# A minibinder at the surface of a PTS sugar transporter subunit

The starting design is a 64-residue minibinder that lays two helices and an N-terminal loop against its target, PTS sugar transporter subunit IIA from Lachnospiraceae.

Target sequence: MLKDILAGRIQIADKAENWKKAIAMVIEPMQKDGVVEGRYLQAIYENVAVNGDYFIIMPEFAMPHTRPEYGALKNGLSLLKLREPVTFSSGQKVSYLIGIAATDSDAHVDTLAELVDVLMDEEVLEKLKNADSVEELQEVFA

Starting design: MSLYGITPRELVARVLRLFYIQYGGEEPLEGESEEERRERVRRDQRVFARLRRLLIERAERAEQ

Folding the sequences together gives this model.
Amino acid sequence: MLKDILAGRIQIADKAENWKKAIAMVIEPMQKDGVVEGRYLQAIYENVAVNGDYFIIMPEFAMPHTRPEYGALKNGLSLLKLREPVTFSSGQKVSYLIGIAATDSDAHVDTLAELVDVLMDEEVLEKLKNADSVEELQEVFA
Amino acid sequence: MSLYGITPRELVARVLRLFYIQYGGEEPLEGESEEERRERVRRDQRVFARLRRLLIERAERAEQ
């Protein structure tokens, strides 16, 4: 269940200064909780430098992450909703960042499949859009 | 279909591409032995096939 993997790592902020800061903000709770090492964030930035904004899989939604070998210690998720979208280098705007850590590719698949179910659910997306507090966001995944 | 104007097939294609970018490389990782590399590549290929099946099924269901 996504709720269990999130483990309360849910944030709302008015904005992020830029896309690098937005990624740092969504990864920070996982680093604080020991889900990822400090080097995980830098590895994500390196992926962006090489591959561009490949993890923007849907308008408004980015899923920053990298391989477990670059510092994933546990399976985890982190959600950041921005009231004002941040613009990535491609020009795409993002209001929802979902940081992902998986210890292996099997765990990653299961998490991605559950996230796809969420992104295909218009009722869930509407609840995400309308949530204006951390508590309301948590209820979307309850 | 989609609140943001993409189809279920497009979403699945983007997620599969994301996984391929992360897990599709065959080059050695830093500090990885050749045996470890071979095991990783084989595992990742099996796992990718599983993901592809799961997500294609979801996209087909959403179109009905």

Helix 1 covers a hydrophobic patch around target I57 and reaches the polar loop bearing H65 and R67. Helix 2 follows the target helix from S105 to M120. All structures and binding outcomes here are computational estimates, and none has been measured.

## Helix 1 and the N-terminal loop

Problem: What does P8T do early in helix 1?

Solution: Predicted binding is about the same, so the starting design remains the current lead. Proline only grazes target M120, and threonine's fuller contact brings no evident benefit.

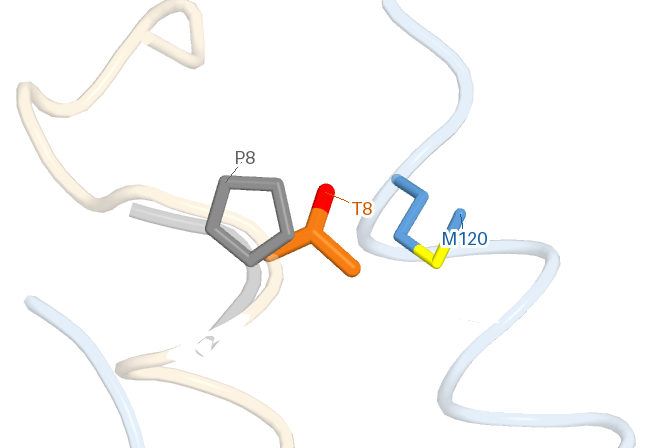
P8T beside target M120, with the old side chain gray, the new one orange and target residues blue. Throughout, dashed lines are the polar contacts of just the one model drawn; the text counts only contacts that most of the models share.

Problem: How does Y4M in the loop fare together with Y23K in helix 1?

Solution: The pair is computed to be neutral. Methionine stays against target M58, P59 and F61, trading L125 for E60. Lysine gives up the ring's packing around target P68 and H108, leaving a backbone hydrogen bond to R67, while binder Q22 switches hydrogen-bond partners.

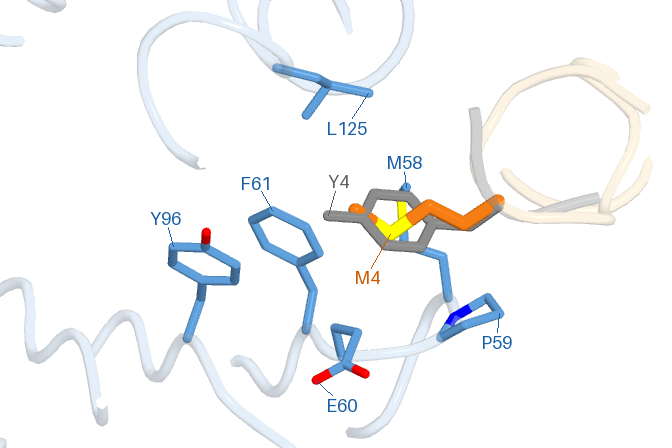
Y4M with target M58, P59, E60, F61 and L125.

Problem: Does I21T, a smaller and more polar residue in helix 1, matter?

Solution: Little change in affinity is expected. Both side chains rest against target N51 and Y54, suggesting that this partly polar spot accepts either chemistry.

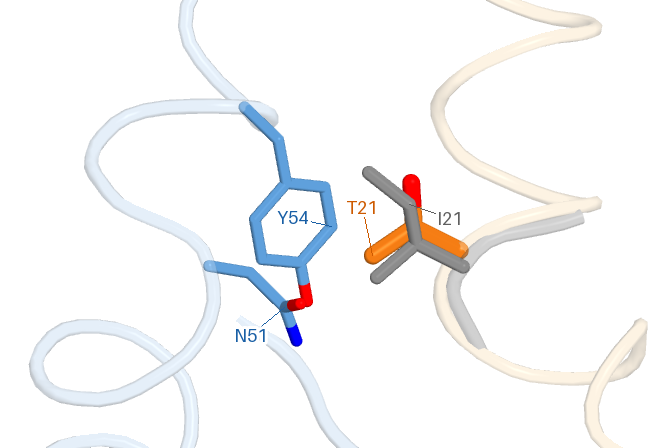
I21T with target N51 and Y54.

Problem: What happens with Y23R?

Solution: This mutant is predicted to bind about as tightly as the current lead. Arginine keeps target P68 and hydrogen-bonds to S105, perhaps offsetting the lost ring contacts with R67 and H108.

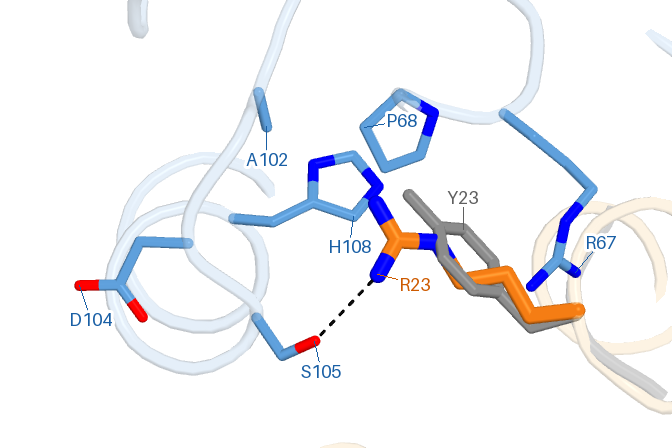
Y23R with target R67, P68, S105 and H108.

## Along the target helix

Problem: What if R14I in helix 1 and R58W in helix 2 replace two charges with hydrophobic groups?

Solution: The result is a large predicted loss. Binder position 14 still touches target I57. Tryptophan reaches target V116 but replaces the salt bridge to D117 with a hydrogen bond. Meanwhile, binder L11 loses target L119, and binder V15 loses target I57 and V116. Both lost charge pairing and disturbed packing may contribute, and neither edit can be blamed alone.

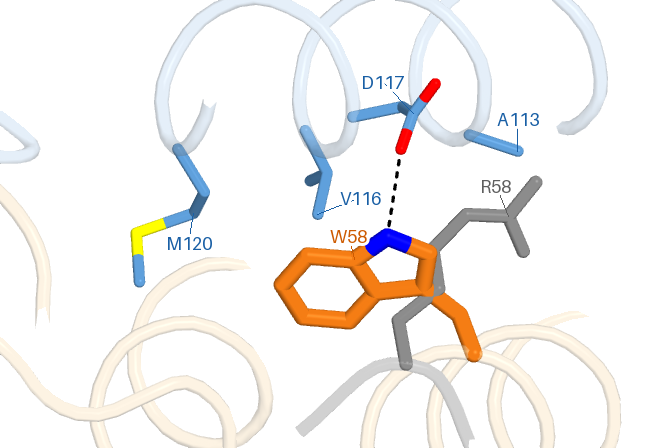
R58W with target A113, V116, D117 and M120.

Problem: How does helix 2 respond to L51S?

Solution: The edit is expected to reduce affinity. Leucine lies across target V109 and L112, whereas serine reaches only V109. A small polar group probably covers this greasy surface poorly.

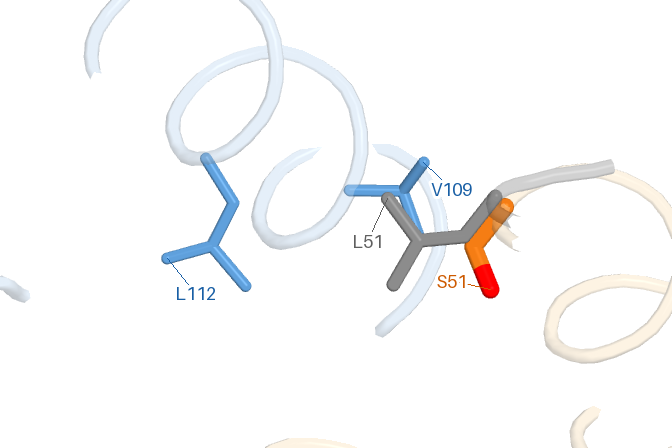
L51S with target V109 and L112.

Problem: What does D44A, which removes a charge from helix 2, do?

Solution: Computed binding hardly moves. Aspartate forms a salt bridge with target R67 and a hydrogen bond with S105, and alanine makes no lasting contact. Those polar bonds may barely repay the cost of shedding water.

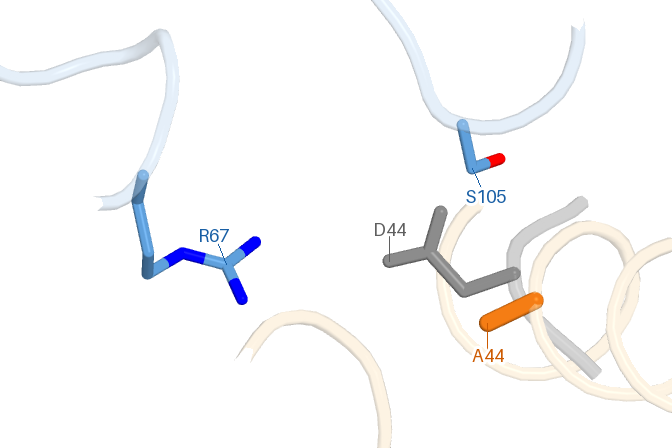
D44A with target R67 and S105.

## Around the target's hydrophobic loop

Problem: What does Y4M do on its own?

Solution: It is predicted to be neutral. Methionine keeps target P59 and F61 and exchanges M58 and L125 for E60 and K129, so the binder loop seems to have several comparable ways to settle.

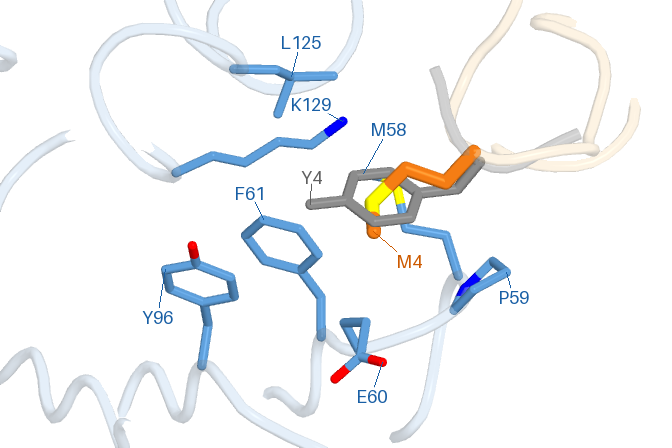
Y4M with target M58, P59, E60, F61, L125 and K129.

Problem: How does L11F, a larger side chain in helix 1, fare?

Solution: The mutant is predicted to bind more weakly. Phenylalanine retains leucine's contacts with target I57, M58, L119 and M120 and adds V116, though binder R58 loses target M120. The contacts alone do not explain the result; the rigid ring may fit this site less comfortably.

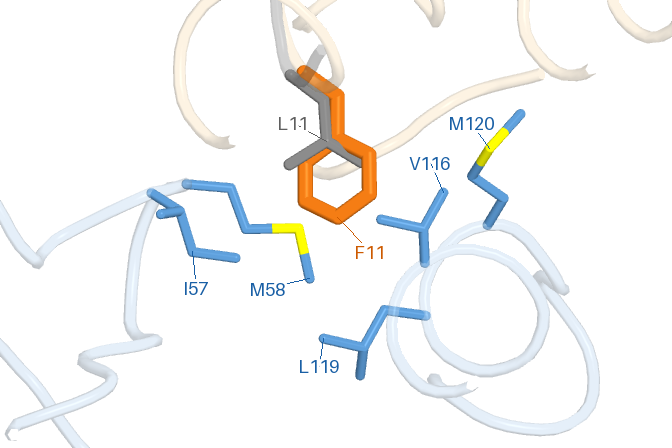
L11F with target I57, M58, V116, L119 and M120.

Problem: What about Y4L in the loop?

Solution: Expected affinity stays level. Leucine loses target L125 but still covers M58, P59 and F61, which apparently do not require an aromatic partner.

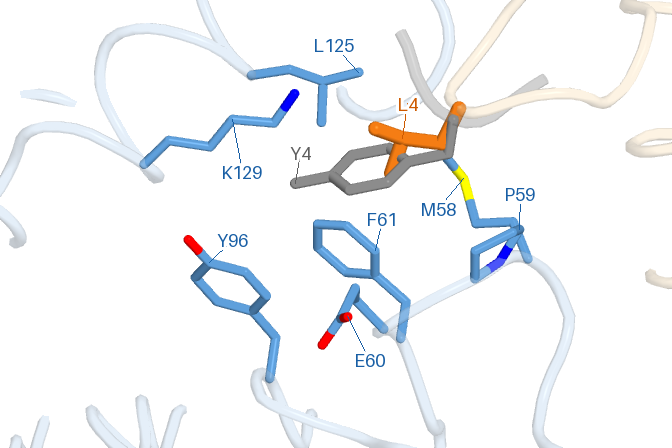
Y4L with target M58, P59, F61 and L125.

Problem: What comes of combining S2N in the loop with L18M in helix 1?

Solution: The pair is computed to be favorable, and this mutant becomes the current lead. Where serine only brushes target E122, asparagine hydrogen-bonds to the backbone of target L119 and touches L125, and the binder loop gains backbone hydrogen bonds to target E122. Flexible methionine keeps leucine's contacts with target Y54, F55, I57 and H65 and extends to M63. A better-anchored loop, a better-filled pocket or both could be responsible.

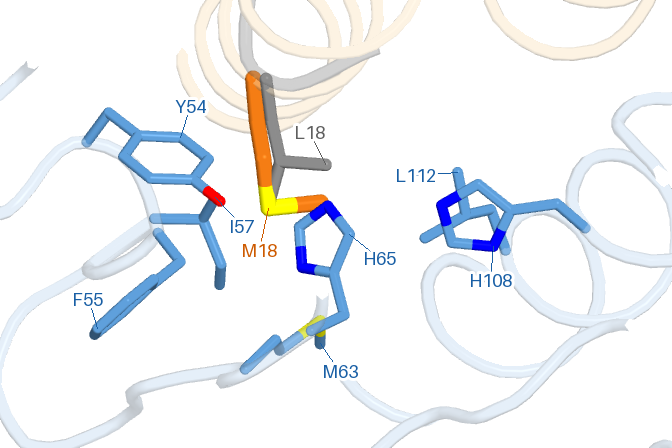
L18M with target Y54, F55, I57, M63 and H65.

Problem: How does the current lead respond to I6R in the loop plus D44E in helix 2?

Solution: No clear gain or loss is predicted, and neither edit is kept. Arginine holds isoleucine's contact with target M58 and adds P59. Glutamate preserves the salt bridge to target R67, but loses the S105 hydrogen bond and approaches the like-charged E69.

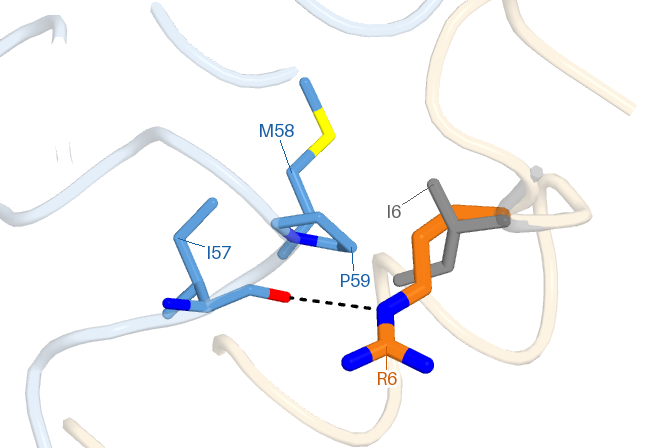
I6R with target I57, M58 and P59.

## The polar pocket and the interface edges

Problem: What does shortening an amide in helix 1 with Q22N do?

Solution: It is expected to enhance affinity and joins the current lead. Asparagine keeps glutamine's hydrogen bonds to target N47 and Y54 and the backbone bond to R67. It gives up target T66 but turns a simple contact with H65 into a hydrogen bond. The shorter chain plausibly positions the amide better, with less flexibility to lose.

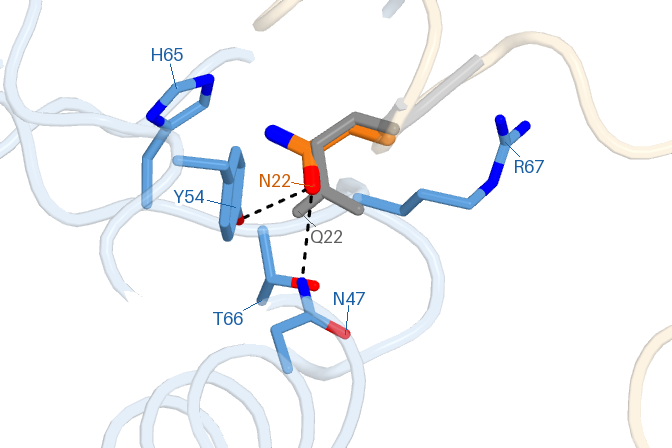
Q22N with target N47, Y54, H65, T66 and R67.

Problem: Does removing a hydroxyl with Y4F make a difference?

Solution: Predicted binding is essentially unchanged, so tyrosine stays. The ring remains against target M58, E60, F61 and L125, swapping P59 for Y96. The hydroxyl appears dispensable.

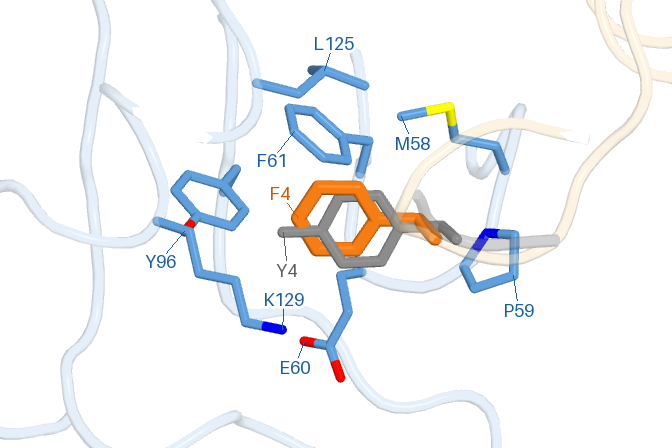
Y4F with target M58, P59, E60, F61, Y96 and L125.

Problem: How does V47A in helix 2 fare?

Solution: The mutant is predicted to bind more tightly and takes over as the current lead. Valine touches target S105, D106 and V109, and alanine only S105, while binder R58 regains target M120. The local contacts do not explain this. One possibility is that valine, branched at its beta carbon, suits the helix less well.

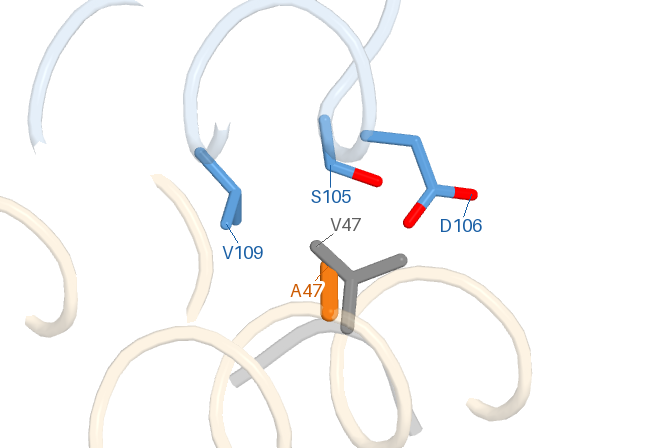
V47A with target S105, D106 and V109.

Problem: What if A47L puts a larger side chain at the same position?

Solution: The edit is computed to be neutral, and alanine is retained. Leucine restores contact with target D106 and V109, while binder Y23 and D44 let go of target S105. Small size therefore seems unnecessary; what alanine and leucine share is a stronger preference for helices than valine has.

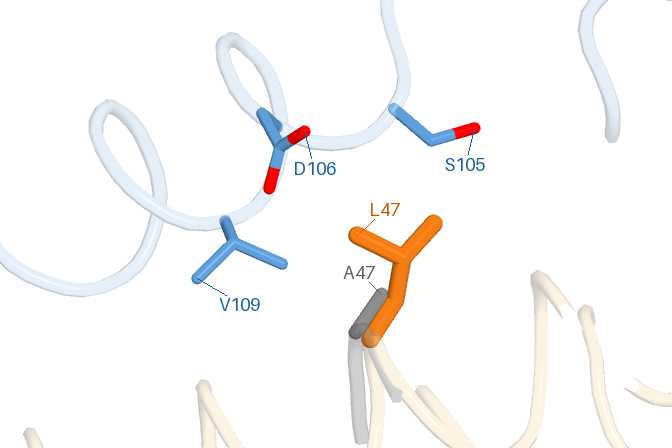
A47L with target S105, D106 and V109.

## The whole interface

The best design carries S2N, L18M, Q22N and V47A, and is predicted to bind far more tightly than the starting design, with a confidently modelled interface.

Final design: MNLYGITPRELVARVLRMFYINYGGEEPLEGESEEERRERVRRDQRAFARLRRLLIERAERAEQ

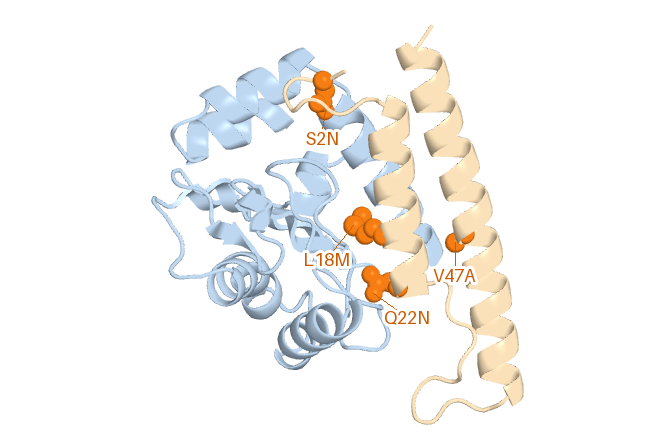
The final complex, with the target pale blue, the binder pale orange and the side chains that differ from the start as orange spheres.

The predictions favor a hydrophobic center built from binder L11, V15, M18 and L51, facing the target's I57 loop and the helix bearing L112. Around it they favor asparagine at binder position 22 for the polar pocket, and a helix-friendly alanine or leucine over valine at 47. Binder N2, which hydrogen-bonds to the target backbone, and M18 are supported only as a pair.

Binder position 4 accepts varied hydrophobic side chains, and positions 8, 21, 23 and 44 tolerate the replacements tried. The changes to avoid, on these predictions, are a bulky phenylalanine at 11, a small polar serine at 51, and the joint hydrophobic replacement of binder R14 and R58, which removes the salt bridge to target D117.